# Antibody Fv variants against a cupin type-2 domain-containing protein

The site on this cupin type-2 domain-containing protein posed a mixed chemical problem. Built mostly from loops, it set aromatic and aliphatic side chains beside charged ones and exposed backbone. A binder had to cover the nonpolar surface while supplying partners for the polar groups it cut off from water. All structures and binding outcomes here were computed, and none was measured.

Target sequence: MSSHPFAESFDLEAAFVDVSDYWSPKVVAQVNDQYVKVAKVRGQFVWHDHEHEDELFFVVRGHLKIEYEGGRVVDLPAGSMHVVPRGTLHNPVADDECWIVLIEPVQTKHTGHVESPSTRTIEEQLRGSL

Starting Fv: VH: QVQLVQSGAEVKKPGASVKVSCKAFGYTFTNYYIHWVRQAPGQGLEWVGWISNLSGRTNYAQKFQGRVTMTRDTSISTAYMELSRLRSDDTAVYYCARQVPGPPSFDIWGQGTMVTVSS VL: DIQMTQSPSSVSASVGDRVTIACRASESVTKWVNWYQQRPGKAPQLLIYAADELESGVPSRFSGSGSGTDFTLTINSLQPEDFATYYCQQNKGPRLTFGGGTKLEIK

Predicted starting complex, target first:
């Protein structure tokens, strides 16, 4: 049996079942130096950027909007993807509950973000593999 | 206890600079933005800008572009606002405030720092 | 930037009265308006966020409503400690703005 914690397949929508807090990403996979995270979101987050990290958004359910300086808005219905470039001020907004996948470097941190308990679980599994 | 504690009152002459400090207690400083808000005597609140305590990135109100610099020192959990080329109409109380996200609000405010600019 | 126009600029009221304060945005801010209370000589304190959400520890006599451009703060059964200045604030855009304030004075 592989000791890599992400060797087994998983159902993407099932990964959201235990996500209870909005804006609280849960790590569900790692590919090299990238985390794959899932989150439920509703309302507005905050205007922010990531100086050194690009961030991919993929919408599984609902509708996400990403607001940029100068009034530009990117609409993301279910099935859409968008990359927010590093160093770019933006604000994610969802009028109703929205389910997203985030792909971003493992060092990416969010102001006001509370790390998911599953992040430690993934690291523990990886240490056990080594 | 969560709180923000600011440096003491300052008296300055026109053309000088002032640097106000805001020290955070009781929470992880880098998890939150700090905003600066000023209030001239008898006047309303005026937003000056914000700083990300994690990255050091800033966003300033247009009125203050080129005169304000916001910095922080994460080792002592302290944010700073420096305003240069002071004028008499910069006389105000300067507040720092912690922004919480999702949705954004200012849940904790410093006590304010009076900056008086007089010739 | 989005302008916030607050009215009235002042109001006189008695303990026990109901007071309503209005705030209007120059463009839609959806529900992204906060309300702050400032007592004389003190820092502002958060009362309401997201137009109608009461901050923890704030008495239930305070309530907020509105969406789009028009917002209200309501104080039911005014108490002596409620005589203060009240500010609305939009946080829809990346640059925040405050209303001009409403001073609530004892009659």
């Amino acid at each position: 049996m592989s000791s890599h914690p992400f060797a087994e397949s998983f159902d993407l929508e099932a990964a959201f079942v235990d996500v209870s807090d909005y804006w609280s990403p849960k790590v569900v996979a790692q590919v090299n130096d990238q985390y794959v995270k899932v989150a439920k979101v509703r309302g507005q987050f905050v205007w922010h950027d990531h100086e050194h990290e690009d961030e991919l958004f993929f919408v599984v359910r609902g509708h996400l909007k990403i607001e940029y300086e100068g009034g530009r808005v990117v609409d993301l219905p279910a099935g859409s993807m968008h990359v927010v470039p590093r160093g770019t001020l933006h604000n994610p907004v969802a009028d109703d509950e929205c389910w997203i996948v985030l792909i971003e470097p493992v060092q990416t941190k969010h102001t006001g973000h509370v790390e998911s308990p599953s992040t430690r679980t993934i690291e523990e599994q990886l240490r056990g593999s080594l | 206890q969560v709180q923000l504690v600011q440096s003491g009152a300052e008296v300055k002459k026109p053309g000088a600079s002032v640097k106000v400090s805001c020290k955070a207690f009781g929470y992880t400083f880098t998890n939150y933005y700090i905003h600066w808000v000023r209030q001239a005597p008898g006047q309303g609140l005026e937003w000056v800008g914000w700083i990300s305590n994690l990255s050091g990135r800033t966003n300033y109100a247009q009125k203050f572009q080129g005169r304000v610099t916001m910095t922080r020192d994460t080792s002592i959990s302290t944010a700073y606002m420096e305003l240069s080329r002071l004028r008499s109409d910069d006389t105000a109380v300067y507040y720092c405030a912690r922004q919480v996200p999702g949705p954004p609000s200012f849940d904790i405010w410093g006590q304010g720092t009076m900056v008086t600019v007089s010739s | 930037d989005i302008q916030m126009t607050q009215s009235p600029s002042s109001v006189s009221a008695s303990v026990g009265d109901r007071v309503t304060i209005a705030c209007r945005a120059s463009e839609s801010v959806t529900k992204w308006v906060n309300w702050y209370q400032q007592r004389p000589g003190k820092a502002p304190q958060l009362l309401i966020y997201a137009a109608d959400e009461l901050e923890s520890g704030v008495p239930s006599r305070f309530s907020g409503s509105g969406s789009g451009t028009d917002f209200t703060l309501t104080i039911n059964s005014l108490q002596p400690e409620d005589f203060a200045t009240y500010y609305c604030q939009q946080n829809k855009g990346p640059r925040l703005t405050f209303g001009g304030g409403t001073k609530l004075e004892i009659k």

Residues are numbered sequentially along each chain, without an antibody numbering scheme. In the starting model, CDR-H3 and the light chain met target Gly43 to Trp47, CDR-H1 lay along target Thr111 and Gly112, and CDR-H2 reached target Asp49, Leu89 and Lys109. Each variant was built from and compared with the incumbent, the best design up to that point.

## CDR-H3 and the loops around it

Heavy-chain Gln99 to Trp, applied to the starting Fv, yielded a looser predicted binder. The glutamine had only grazed target Val46, and with tryptophan the complex could not be modeled reliably. The rigid indole may have needed more room than the base of this loop offered.

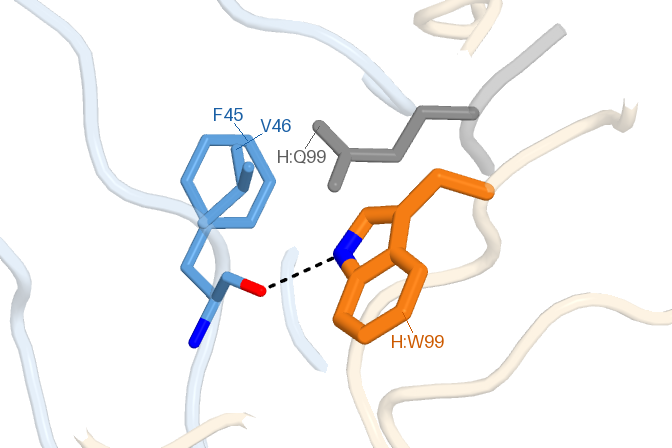
Heavy-chain Gln99 to Trp, with the old side chain in gray, the new one in orange, and target Phe45 and Val46 in blue. Here and below, any dashes link polar atoms that lie close in one sampled model; the text goes by what most predictions agree on, which may be fewer bonds.

Following heavy-chain Gly102 to Leu, heavy-chain Pro103 to His and light-chain Asn91 to Leu, the complex was predicted to be less stable. The glycine had made a backbone-to-backbone hydrogen bond with target Phe45, the proline had brushed target Gln44 and Phe45, and the asparagine's backbone had bonded to target Gln44. No dependable binding geometry emerged. Replacing glycine and proline could have reshaped CDR-H3, but no substitution could be blamed individually.

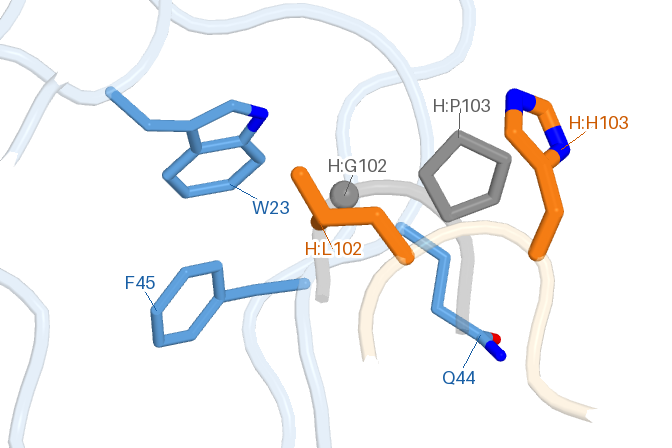
Heavy-chain Gly102 to Leu and Pro103 to His, with target Trp23, Gln44 and Phe45.

## CDR-H1 and CDR-L1

When heavy-chain Asn31 to Asp, Tyr33 to His and Pro103 to Phe were modeled together, the complex was destabilized. The asparagine had bonded backbone to backbone with target Gly112, the tyrosine had rested against target His48 and Thr111, and the proline had lightly met target Gln44 and Phe45. The variant's placement was too uncertain to reveal a cause.

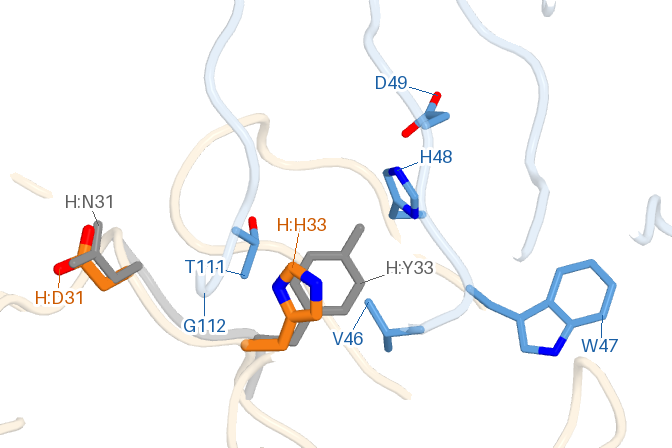
Heavy-chain Tyr33 to His and Asn31 to Asp, laid onto the earlier design's pose, with target Trp47, His48, Thr111 and Gly112.

Light-chain Trp32 to His made predicted binding deteriorate, so the starting Fv remained the incumbent. The indole had covered target Gly43 and Gln44, and the variant found no convincing position. A smaller, more polar ring was probably a poorer cover for the backbone exposed at a glycine.

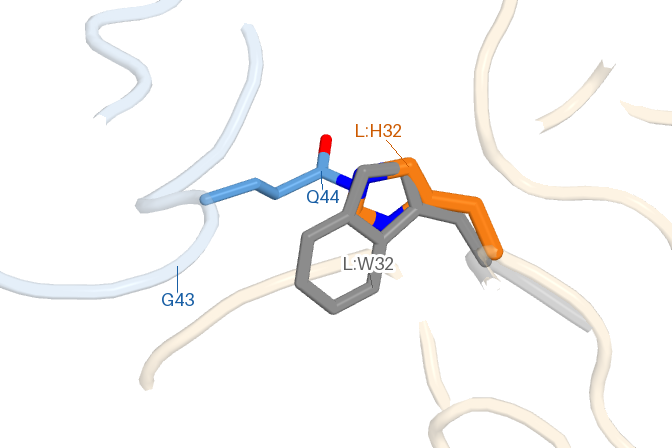
Light-chain Trp32 to His, laid onto the earlier design's pose, with target Gly43 and Gln44.

Heavy-chain Asn31 to Asp, applied alone, yielded a tighter predicted binder and became the incumbent. The aspartate kept the backbone bond with target Gly112, while light-chain Gly93 lost its backbone hydrogen bond to target Trp47. These contacts did not explain the gain, although a negative charge may have suited the neighborhood of target Lys109. The earlier combination had evidently masked a useful substitution.

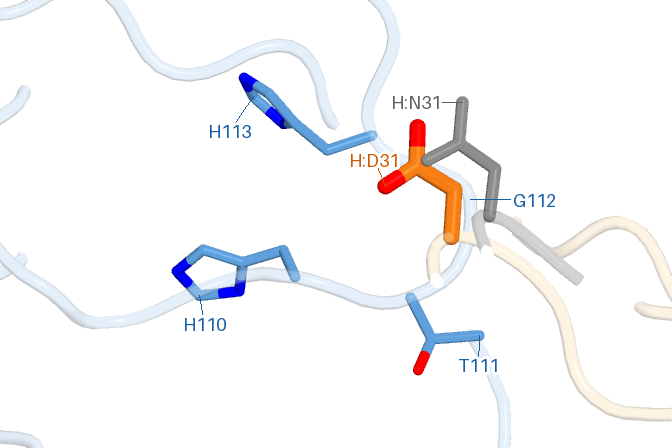
Heavy-chain Asn31 to Asp, with target His110, Thr111, Gly112 and His113.

## CDR-L3 at the target's Trp47

Following light-chain Pro94 to Tyr, the modeled complex was far more stable, and the substitution was carried forward. Proline had touched target Trp47 and Leu89, and tyrosine extended that contact to target Glu69. A ring with a polar tip plausibly suited a nonpolar patch bordered by an acid.

The heavy chain adjusted too. Its Asp31 backbone bonded to target Thr111, its Ser55 met target Glu51, and its Pro101 gained contact with target Thr111 as its Tyr33 lost that contact.

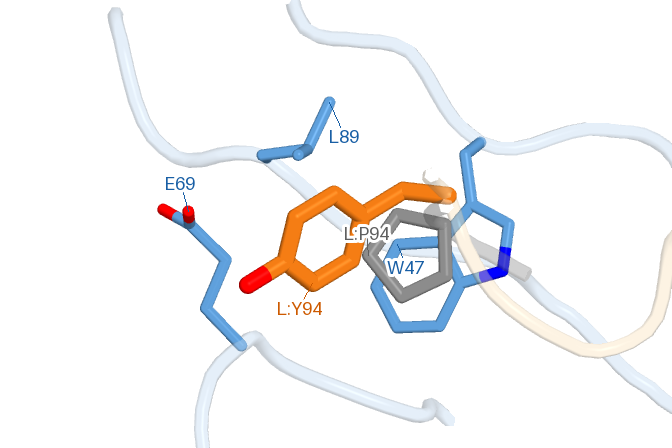
Light-chain Pro94 to Tyr, with target Trp47, Glu69 and Leu89.

## Around the target's Val46 and Gly112

When heavy-chain Gln99 to Met was modeled, the complex was strongly destabilized. In this incumbent the glutamine sat against target Val46, whereas the methionine variant could not be placed with confidence. Since both tryptophan and methionine fared worse, the polar amide may have mattered, even beside a valine.

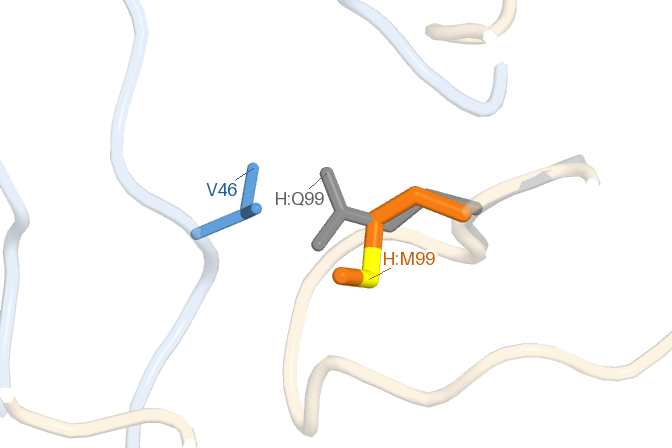
Heavy-chain Gln99 to Met, laid onto the earlier design's pose, with target Val46.

With heavy-chain Asp31 to Arg, heavy-chain Tyr32 to Thr and light-chain Asn91 to Ser, predicted binding deteriorated sharply. The Fv adopted a different pose. Arginine contacted target His113 and Val114 and bonded to the former's backbone, but lacked the aspartate's backbone bonds to target Thr111 and Gly112. Threonine only skimmed target Val46, where tyrosine had covered target Gly112. Serine lost the asparagine's bond to target Gln44 and made no consistent contact. The new contacts apparently did not repay these losses.

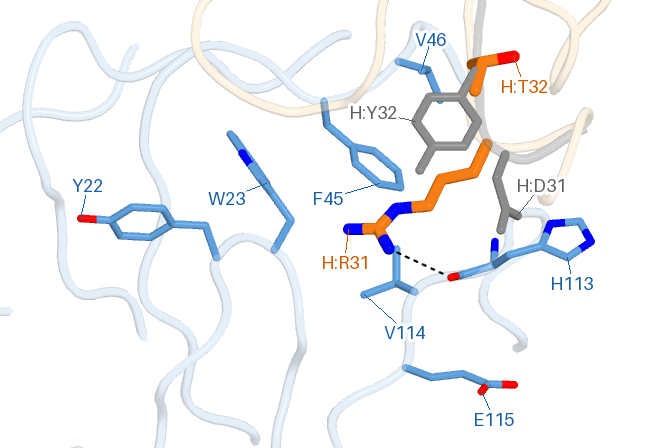
Heavy-chain Asp31 to Arg and Tyr32 to Thr, with the old binder laid onto the new pose and target Phe45, Val46, His113 and Val114 drawn.

Heavy-chain Pro104 to Arg, applied to the same incumbent, yielded a much looser predicted binder. Proline had nestled against target Gln44 and Val46, and the variant had no well-defined bound arrangement. A long, charged side chain probably sacrificed both a compact fit and the loop's rigidity.

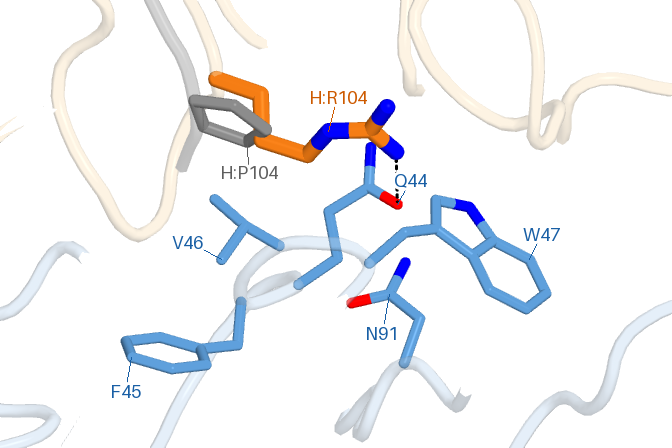
Heavy-chain Pro104 to Arg, with target Gln44, Phe45, Val46 and Trp47.

Following heavy-chain Asp31 to Asn, heavy-chain Pro104 to Leu and light-chain Tyr94 to Thr, the computed complex was far less stable. The aspartate had engaged target Thr111 to His113, the proline target Gln44 and Val46, and the tyrosine target Trp47, Glu69 and Leu89. New contacts could not be assigned reliably. Because both earlier beneficial substitutions were removed, leucine's own effect remained unknown.

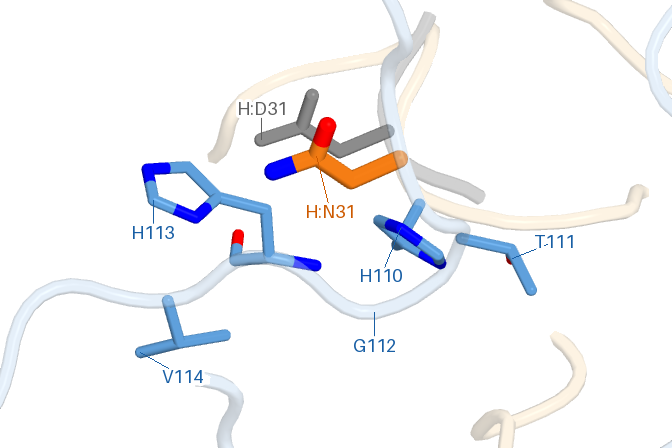
Heavy-chain Asp31 to Asn, laid onto the earlier design's pose, with target His110 through Val114.

## CDR-H1, CDR-H2 and CDR-L3 near the target's charged residues

When heavy-chain Tyr33 to His, heavy-chain Leu54 to Asp and light-chain Tyr94 to Pro were modeled, the complex was stabilized, and all three passed into the incumbent. Histidine exchanged the tyrosine's packing against target His48 for a hydrogen bond to the backbone of target Trp47. Aspartate lay against target Lys109 as leucine had, now offering a complementary charge. Proline kept contact with target Trp47 but gave up target Glu69 and Leu89.

Elsewhere, heavy-chain Trp50 reached target Trp47, and heavy-chain Ser55 left target Glu51 and bonded to target Asp49. Heavy-chain Arg57 lost a salt bridge with target Glu69 but met target Leu89, and heavy-chain Asp31 lost its bond to target Thr111. Better polar matching by the heavy chain may have outweighed the lost tyrosine contacts, though no substitution was isolated.

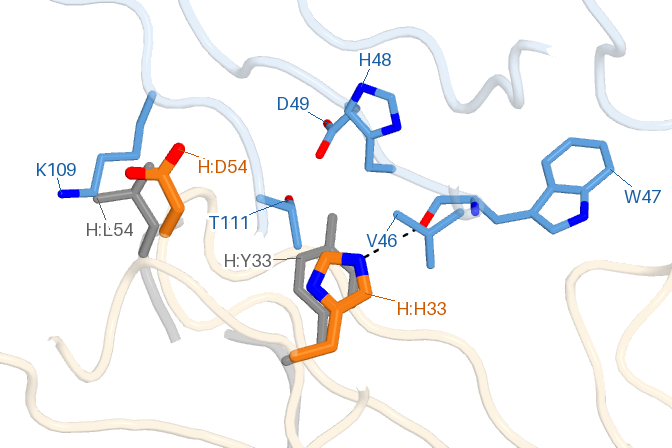
Heavy-chain Tyr33 to His and Leu54 to Asp, with target Trp47, His48, Asp49 and Lys109.

With light-chain Lys92 to Phe, predicted binding deteriorated. The backbone hydrogen bond to target Trp47 survived, but the salt bridge with target Glu67 disappeared. That charge pair was probably worth more than the contact light-chain Trp32 gained with target Val93.

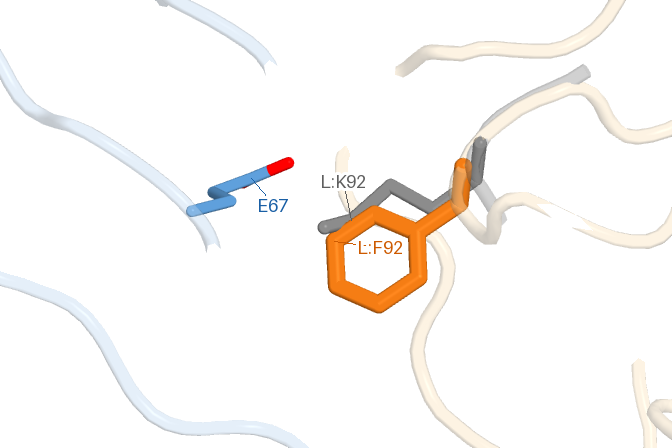
Light-chain Lys92 to Phe, with target Glu67.

Heavy-chain Tyr32 to Gly, heavy-chain Asp54 to Glu and light-chain Asn91 to Arg, applied together, yielded a far looser predicted binder. Glycine lost the tyrosine's contact with target Gly112, while glutamate stayed against target Lys109. Arginine kept the backbone bond to target Gln44, added packing and hydrogen bonding there, and bonded to the backbone of target Phe45. Light-chain Trp32 also reached target Val93.

However, heavy-chain Asp31 lost its bond with target Gly112, and heavy-chain Pro104 came away from target Gln44 and Phe45. The light chain's gains seemed unable to offset the heavy chain's losses.

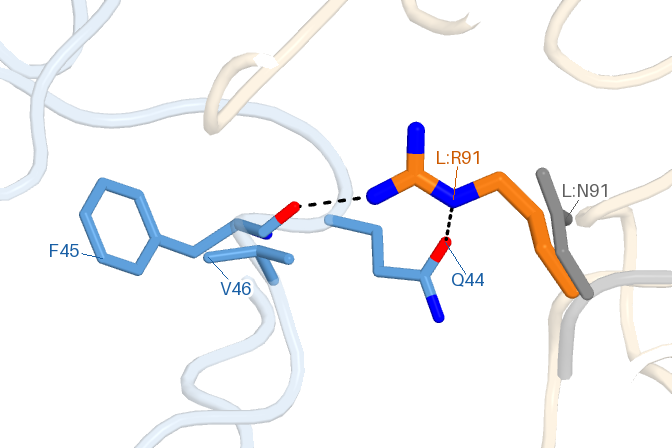
Light-chain Asn91 to Arg, with target Gln44, Phe45 and Val46.

Following light-chain Pro94 to Phe, the complex was predicted to be less stable. Phenylalanine extended the proline's contact with target Trp47 to target Glu69 and Leu89, but light-chain Lys92 lost its bond to target Trp47 and its salt bridge with target Glu67. Tyrosine had covered the same residues with a large benefit, so the difference may have reflected the missing hydroxyl or the altered heavy chain.

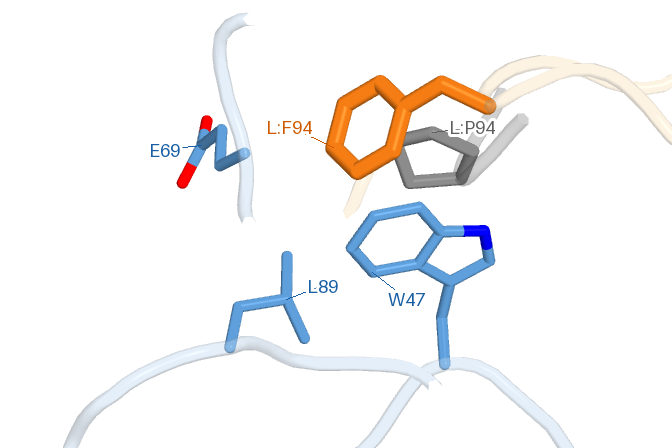
Light-chain Pro94 to Phe, with target Trp47, Glu69 and Leu89.

## The interface as a whole

The best design carried heavy-chain Asn31 to Asp, Tyr33 to His and Leu54 to Asp, with its light chain back at the starting sequence. It was predicted to bind far better than the starting Fv. Its confidently modeled interface included a salt bridge between heavy-chain Asp31 and target Lys109.

Final Fv: VH: QVQLVQSGAEVKKPGASVKVSCKAFGYTFTDYHIHWVRQAPGQGLEWVGWISNDSGRTNYAQKFQGRVTMTRDTSISTAYMELSRLRSDDTAVYYCARQVPGPPSFDIWGQGTMVTVSS VL: DIQMTQSPSSVSASVGDRVTIACRASESVTKWVNWYQQRPGKAPQLLIYAADELESGVPSRFSGSGSGTDFTLTINSLQPEDFATYYCQQNKGPRLTFGGGTKLEIK

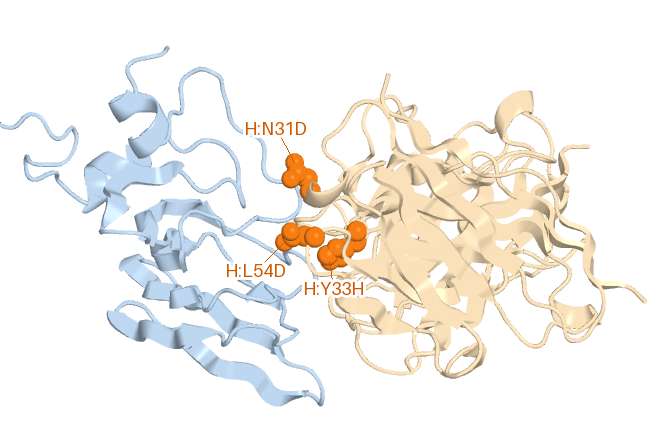
The whole final complex, with the target in pale blue, the binder in pale orange and the side chains that differ from the start as orange spheres.

Along target Gly43 to Val46, the predictions favored a compact CDR-H3, with heavy-chain Pro101 and Pro104 providing packing, Gly102 pairing with the target backbone and Gln99 remaining polar. They also favored the broad ring of light-chain Trp32 and a positive light-chain Lys92 opposite target Glu67. Near target Lys109 they preferred an acid at heavy-chain position 31, while heavy-chain Asp54 and the hydrogen-bonding His33 were supported only in combination. Heavy-chain Trp50 and Arg57 held target Leu89 and Asp49, respectively, but were never varied. At light-chain position 94, tyrosine and proline each served in a favored design.

The predictions disfavored bulkier or more hydrophobic replacements in CDR-H3, phenylalanine at light-chain position 92 or 94, and combinations that removed heavy-chain Tyr32 or light-chain Asn91. Extra contacts at one residue were a poor guide unless weighed against what the rest of the interface lost.